The target is a bacterial antitoxin of the MqsA family, the toxin-neutralizing partner in a type II toxin-antitoxin system.

Target sequence: MKCPLCGKGTLVPEVREETCEYLGKSINIQMPGKYCSSCGDGIFSTSETEYYLETVKAFRAQVDSEPLPPAAIRKVRKRLKLTQKRAGEIFGGGIRAFSQYERGITRPGKAADTLLRLLDRHPELLKEVAN

Starting binder, an 85-residue minibinder: GESYLIMFTDPDGDRLSFHLDVDGLEISVYRRPADDPDRDLEVPADQLSPEDMAKILRILRAILPEEAFRRVLAALRERGVEVRQ

Predicted complex (target, then binder):
């Protein structure tokens, strides 16, 4: 089938590698679909879409079952635009906590770890706890 | 119900995924930034550039029945997406 967008390529059944990254971890997904031979965009059927979404969901669940690595904690804090002192006030543990978390000396407790993940996905909620 | 996924890389290098569930008219867009790929998050559909949205609509018009395509256009307009046809 001729590519509907570029008109130059053909949509070809193919398996290509799609990379998914999450909290400093990555997985390569062998993703079947129809890909344009010219522009490289992909169109995926219902079953291919379900395969992709379930694979990503399982990968993210596995990463979420593990504690945040120190580098990921620093990334999340910086994305939220918080100093280490302010993060310690919001997430608990005091003004030195995030220095220790980010150096790998101590780990945040489960509640702080969970709240970091939640606010990283929903940064607009920071105003509810930082005000 | 029928589901479709369209994936492409925009000019900035960000990876975009457009998800459509036809029966429920559920539309989700995810963007993975090239400079921070850990932040692959859902974004509002109206954050897509007009060029990227036009690309999606051309594909959807080619694969959907006319009535379903019109329903998708209406759903996008309700989400604040400018659609020029």
């Amino acid at each position: 089938m001729k590519c509907p967008l570029c008109g130059k390529g053909t949509l070809v059944p193919e398996v290509r590698e799609e990379t998914c990254e999450y909290l400093g971890k990555s997985i390569n997904i062998q993703m079947p679909g129809k890909y344009c031979s010219s522009c490289g965009d992909g169109i995926f059927s219902t079953s291919e879409t379900e395969y992709y979404l379930e694979t990503v969901k399982a990968f993210r669940a596995q990463v979420d079952s593990e504690p945040l690595p120190p580098a990921a904690i620093r990334k999340v804090r910086k994305r939220l635009k918080l100093t280490q002192k302010r993060a310690g006030e919001i997430f608990g543990g005091g003004i030195r906590a995030f220095s220790q978390y980010e150096r790998g000396i101590t780990r945040p407790g489960k509640a702080a770890d969970t709240l970091l993940r939640l606010l990283d996905r929903h940064p607009e909620l920071l105003k509810e706890v930082a005000n | 119900g029928e589901s479709y996924l369209i994936m492409f890389t925009d000019p900035d290098g960000d990876r975009l995924s457009f998800h459509l569930d036809v029966d429920g008219l559920e539309i989700s867009v995810y963007r993975r930034p090239a400079d921070d790929p850990d932040r692959d998050l859902e974004v509002p559909a109206d954050q897509l550039s007009p060029e990227d949205m036009a690309k999606i609509l051309r594909i959807l018009r080619a694969i959907l029945p006319e009535e379903a395509f019109r329903r998708v256009l209406a759903a996008l307009r309700e989400r604040g997406v400018e659609v020029r046809q």

The site includes an exposed target strand running from G40 to F44, the helix that follows it, and a patch with the basic residues R60, K75 and R79. The binder meets it with a sheet, a loop and a helix. Every structure and outcome described here is computed, and none is measured. Each step mutates the parent sequence, the best binder up to that point.

## Step 1: S3Q

What does S3Q do in the binder's first strand? The design ranks higher. Serine already touches target T46 and hydrogen bonds to it through the backbone. Glutamine keeps those contacts, and its greater reach adds packing against target T49 and a hydrogen bond to E50, which probably explains the gain. S3Q joins the parent sequence.

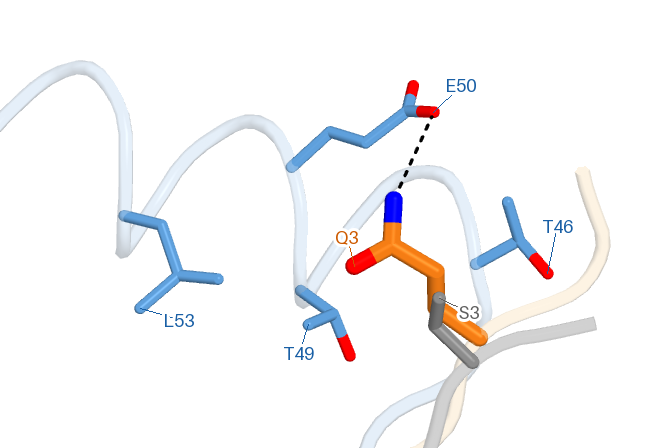
S3Q beside target T46, T49, E50 and L53, with the old side chain in gray, the new one in orange and target residues in blue. These views use one predicted model apiece and draw its polar contacts as dashes; some don't hold up in repeat predictions, and the text doesn't count them.

## Step 2: Y4R, V29A, D36E

How do Y4R, V29A and D36E fare together? They rank far lower and are dropped. Binder position 4 only grazes the target before and after, position 29 has no steady contact, and E36 keeps the salt bridge to target R79. Nearby, binder D38 loses its hydrogen bond to target G24, and binder D40 trades a backbone hydrogen bond to target R60 for a salt bridge. These shifts hardly explain so large a fall.

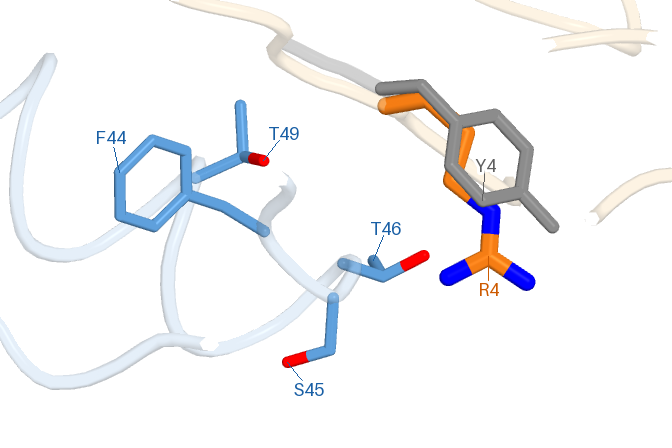
Y4R with target F44, S45, T46 and T49.

## Step 3: L5M, R39Q, R58M

What comes of combining L5M, R39Q and R58M? The result ranks lower, so the parent sequence stays. Methionine at binder position 5 preserves leucine's packing on target F44, T49 and Y52. Q39 loses arginine's salt bridge and hydrogen bond to target D120, while M58 gives up a hydrogen bond to the backbone of target P4 and rests against target L5. The lost polar contacts may be the cost, but no mutation is isolated.

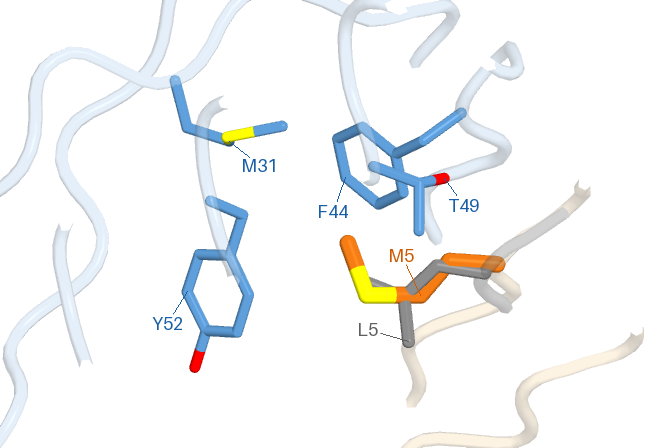
L5M with target M31, F44, T49 and Y52.

## Step 4: G24R

Does G24R change anything? The ranking is about the same, and the mutation is not kept. Neither glycine nor arginine in this binder loop makes steady contact with the target, so the added charge has no apparent partner there.

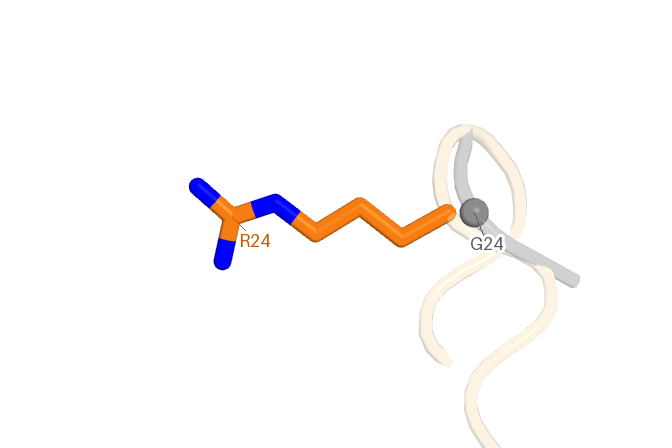
G24R, with no target residue near enough to draw.

## Step 5: R15Y, D36E, I63T

Where do R15Y, D36E and I63T leave the design? It ranks lower, and they are set aside. Tyrosine reduces binder R15's salt bridge with target E18 to a hydrogen bond, and T63 loses a faint touch on target I43. E36 still pairs with target R79 and now also lies against it. Binder R32 and D38 lose hydrogen bonds to the target backbone, so the cost may be spread over several places.

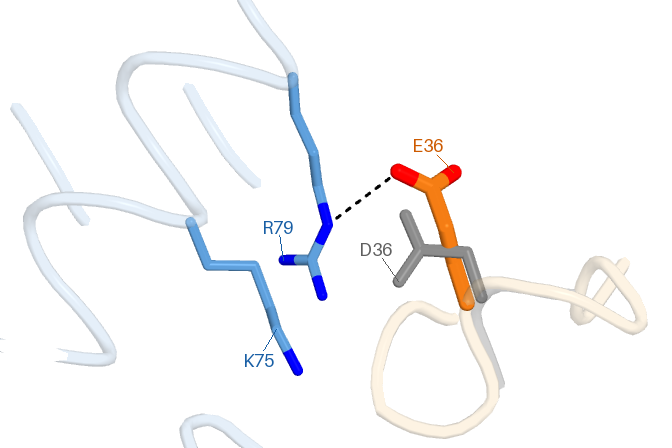
D36E with target K75 and R79.

## Step 6: F8L

What happens with F8L in the first strand? It ranks about level with the parent sequence, which is retained. Leucine rests on target D41 as phenylalanine does and also reaches target L5, while binder T9 gains a backbone hydrogen bond to D41. An aromatic ring seems unnecessary here.

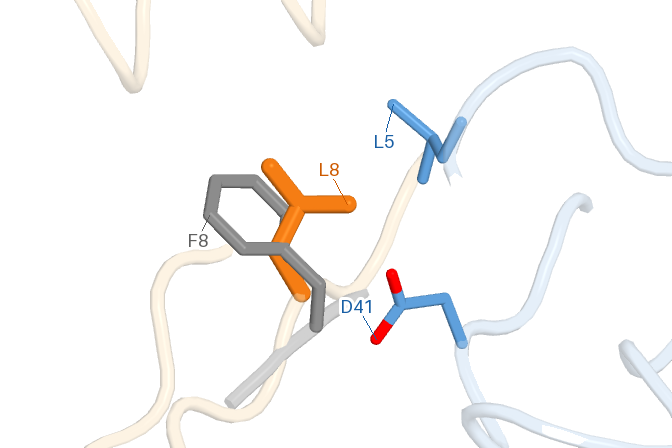
F8L with target L5 and D41.

## Step 7: E2D, Y4F, R15E

What is the effect of E2D, Y4F and R15E? This variant ranks lower and is discarded. Binder positions 2 and 4 remain at the fringe of the interface. R15E replaces a salt bridge to target E18 with a negative charge close to that same acid, making repulsion the likeliest cause, though it is not tested alone.

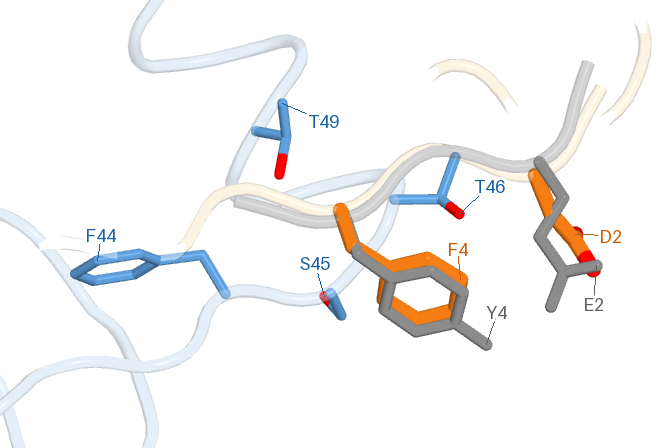
Y4F and E2D with target F44, S45, T46 and T49.

## Step 8: E2Y, I6S, D36N

How does the binder respond to E2Y, I6S and D36N? It ranks far lower, and the parent sequence stands. No reliable bound structure emerges, so only the old contacts offer clues. Binder E2 and I6 merely brush the target, while D36 forms a salt bridge with target R79 that neutral asparagine cannot make. Serine might also weaken the binder's first strand, but the causes cannot be separated.

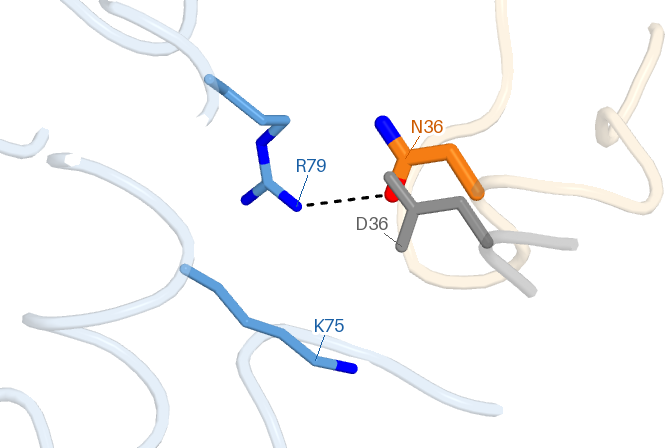
D36N with target K75 and R79.

## Step 9: L5Y

What does L5Y do on its own? It ranks lower, so leucine stays. Tyrosine keeps the backbone pairing with target F44 and the packing on F44, T49 and Y52, and it extends to target L53. However, the backbone hydrogen bond to T49 disappears. The larger ring may fit this hydrophobic patch only by nudging the binder's strand.

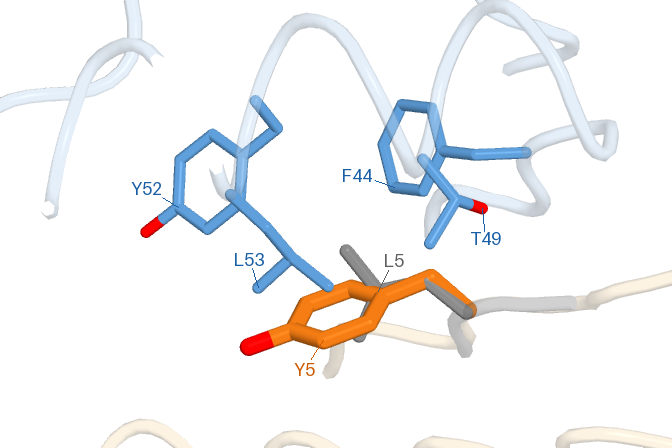
L5Y with target F44, T49, Y52 and L53.

## Step 10: Y4R, Y30E, I59A

What follows from Y4R, Y30E and I59A? The design ranks higher, and all three are carried forward. Binder Y30 has no steady target contact, whereas E30 forms salt bridges with target R60 and R121, an acid well matched to a basic patch. In the binder's helix, A59 keeps contact with target L5 but loses P4 and I43. Binder R4 stays peripheral.

Elsewhere, binder I6 settles against target L5, and binder T9 and R15 engage target D41, although binder Q3 loses its hydrogen bond to E50. The new charge pairing is an appealing explanation, but the credit belongs to the group.

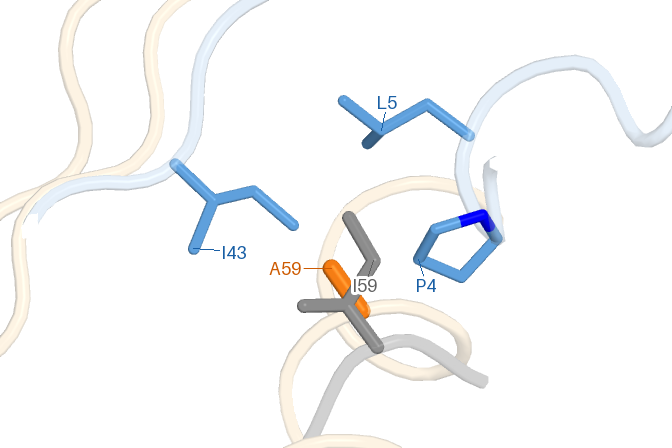
I59A with target P4, L5 and I43.

## Step 11: L5H, T9V, I63R

How do L5H, T9V and I63R compare with the parent sequence? They rank far lower and are not adopted. The model cannot place this binder with confidence. Histidine brings a polar ring to where leucine meets target F44 and Y52, and arginine brings a charge to where isoleucine meets target I43. Either could disrupt hydrophobic packing. Binder T9 bonds to target D41 through its backbone, so valine's effect is harder to judge.

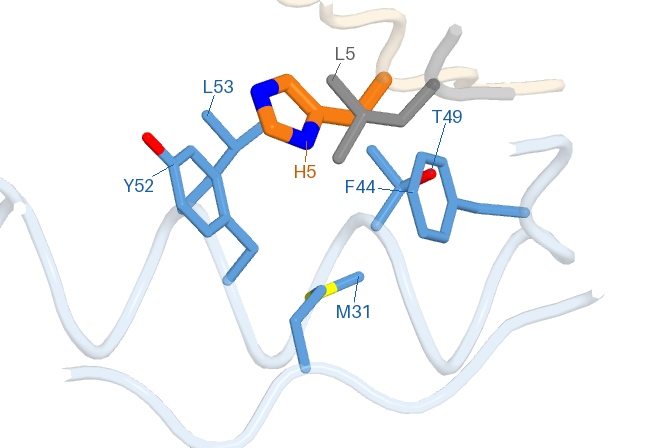
L5H with target M31, F44, T49, Y52 and L53.

## Step 12: L5G, R15F, E42T

What do L5G, R15F and E42T yield? The variant ranks far lower and is left behind, with its bound position uncertain. Glycine removes the side chain that covers target F44, T49 and Y52. Phenylalanine cannot replace binder R15's salt bridges to target E18 and D41, nor can threonine replace binder E42's to target R121. Any of these losses could contribute.

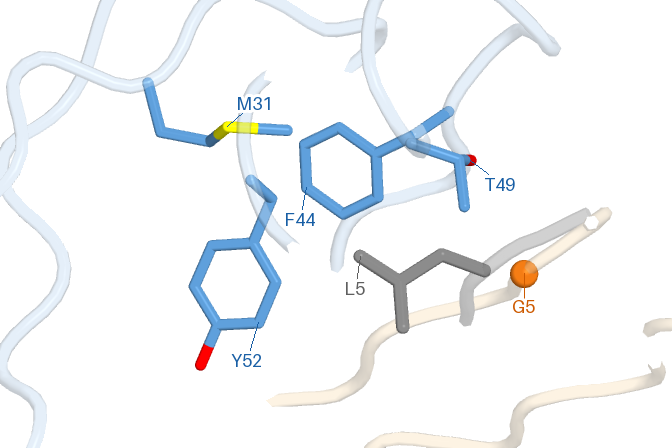
L5G, laid onto the earlier design's pose, with target M31, F44, T49 and Y52.

## Step 13: P11A, D36E, E42P

Where do P11A, D36E and E42P place the design? It ranks higher and becomes the parent sequence. Binder position 11 makes no steady target contact. E36 lies against target R79 without the former salt bridge, and P42 rests on target R121 and H122, giving up glutamate's polar bonds to them. Meanwhile, binder D40 gains a salt bridge to target R60, and binder Q3 regains its bond to E50.

The contacts do not clearly explain the gain, though proline may stiffen the loop in a useful shape. With Y4R and D36E both now accepted, suspicion for step 2 falls on V29A or on that particular combination.

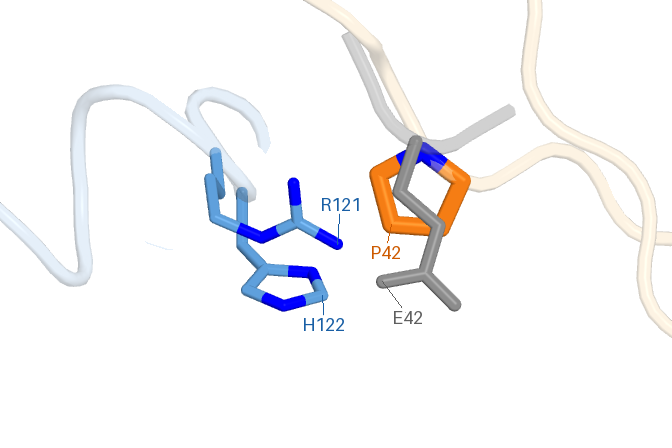
E42P with target R121 and H122.

## Step 14: M7L

Does M7L matter in the first strand? The ranking barely moves, and methionine is retained. Leucine makes the same backbone pairing with target G42 and the same packing on F44 and Y52. Either hydrophobic side chain appears to serve.

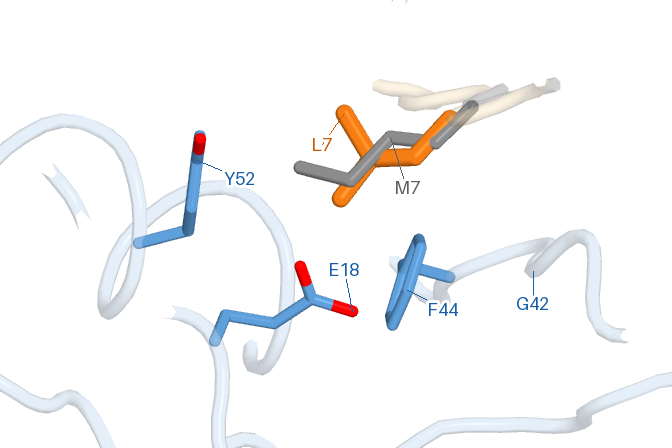
M7L with target E18, G42, F44 and Y52.

## Step 15: E2M, R15Q, P42Y

What results from E2M, R15Q and P42Y? The design ranks far lower, and none is kept. Binder M2 only skims the target, and Q15 loses the salt bridge to target D41. Y42 stays against target H122 and forms a backbone hydrogen bond with R121. Binder Q3 loses its hydrogen bonds to target T46 and E50, suggesting that the start of the strand has slipped, despite a new salt bridge from binder R4 to target E18.

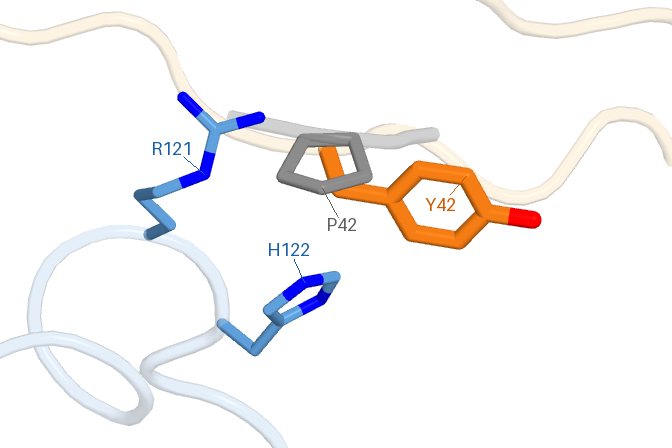
P42Y with target R121 and H122.

## Step 16: E2L, R15F, A59D

How does the set E2L, R15F and A59D perform? It ranks far lower, leaving the parent sequence in place. No dependable complex is predicted. Binder E2 has little contact to lose, but phenylalanine removes the charge that pairs with target D41, and aspartate puts a charge where alanine meets hydrophobic target L5. Both are plausible liabilities.

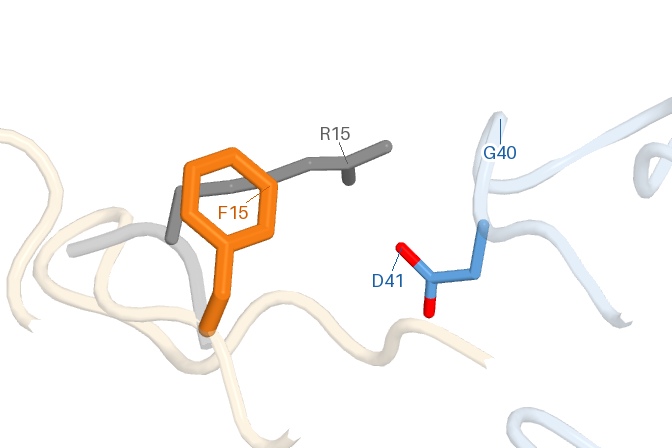
R15F, laid onto the earlier design's pose, with target G40 and D41.

## Step 17: T9I, E30R, A62L

What is the outcome of T9I, E30R and A62L? Together they rank far lower and are dropped. Binder I9 leans on target L5 and D41 but loses the backbone hydrogen bond to D41, while L62 touches target P4 as alanine does. E30R removes the salt bridges to target R60 and R121 and sets a positive charge beside R60. That reversal is the leading suspect, although binder Q3 also loses contacts with target T46, T49 and E50.

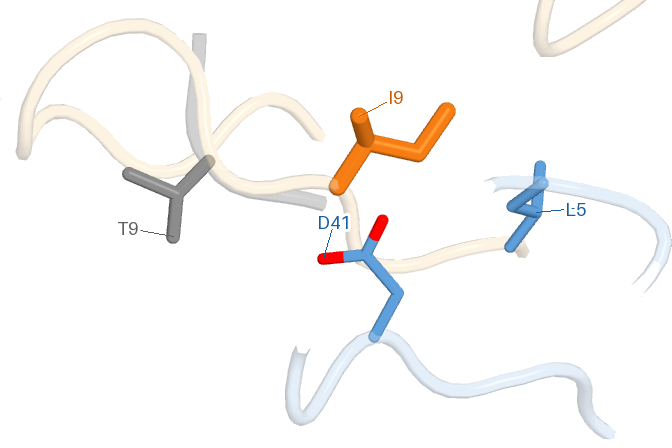
T9I with target L5 and D41.

## Step 18: D38N

What difference does D38N make in the binder's loop? It ranks roughly even with the parent sequence and is not carried forward. The salt bridges to target K75 and R79 give way to packing on target T19 and a backbone hydrogen bond with E21. Binder E36 takes up a salt bridge to R79, which may offset the loss.

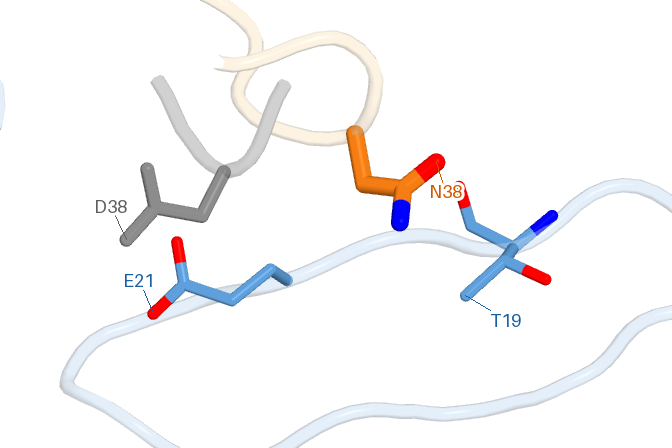
D38N, with the old binder laid onto the new pose, beside target T19 and E21.

## Step 19: Q3D, G24D, L41I

How do Q3D, G24D and L41I turn out? They rank lower and are not kept. Aspartate at binder position 3 replaces the hydrogen bond to target E50 with a nearby like charge, and part of the backbone bonding to T46 is lost. Binder D24 makes no steady target contact, and I41 only grazes target R121, against which leucine packs. Repulsion from E50 would fit step 1, but the looser loop may contribute too.

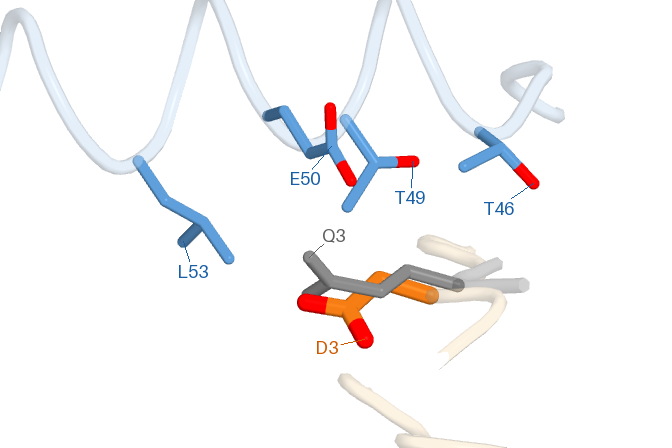
Q3D with target T46, T49, E50 and L53.

## The resulting design

The best design overall comes from step 13 and carries S3Q, Y4R, P11A, Y30E, D36E, E42P and I59A. It ranks far higher than the start, and its interface is predicted with confidence.

Final sequence: GEQRLIMFTDADGDRLSFHLDVDGLEISVERRPADEPDRDLPVPADQLSPEDMAKILRALRAILPEEAFRRVLAALRERGVEVRQ

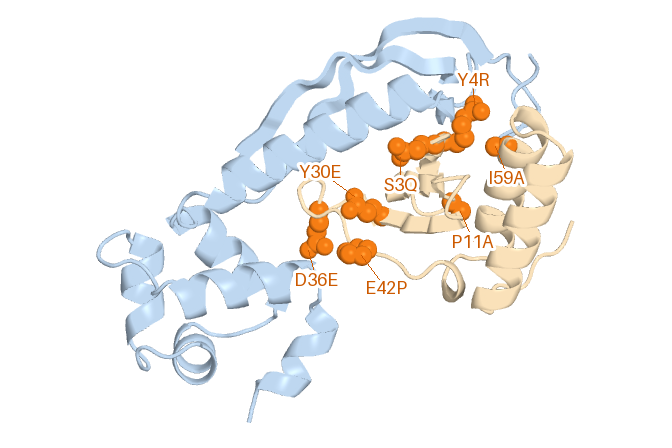
The whole final complex, with the target in pale blue, the binder in pale orange and side chains that differ from the start as orange spheres.

## What this target wants

The predictions favor a binder strand whose backbone pairs with target G42, F44 and T46. Along it, they prefer glutamine at binder position 3 to reach target E50, leucine at 5 to cover F44, T49 and Y52, and methionine or leucine at 7. Position 8 accepts phenylalanine or leucine.

Around that strand, they favor complementary charges: binder R15 near target D41, binder R39 by target D120, and binder E30 and D40 facing the basic patch of R60 and R121. Binder position 38 tolerates a neutral amide. The best design also has leucine at 41 and proline at 42 against target R121, and nonpolar side chains at 59, 62 and 63 against target P4, L5 and I43.

The modelled results argue against tyrosine at binder position 5. Less certainly, because these mutations come in groups, they also discourage glycine or histidine there, replacing R15, an acid at 3, a base at 30, and charges at 59 or 63.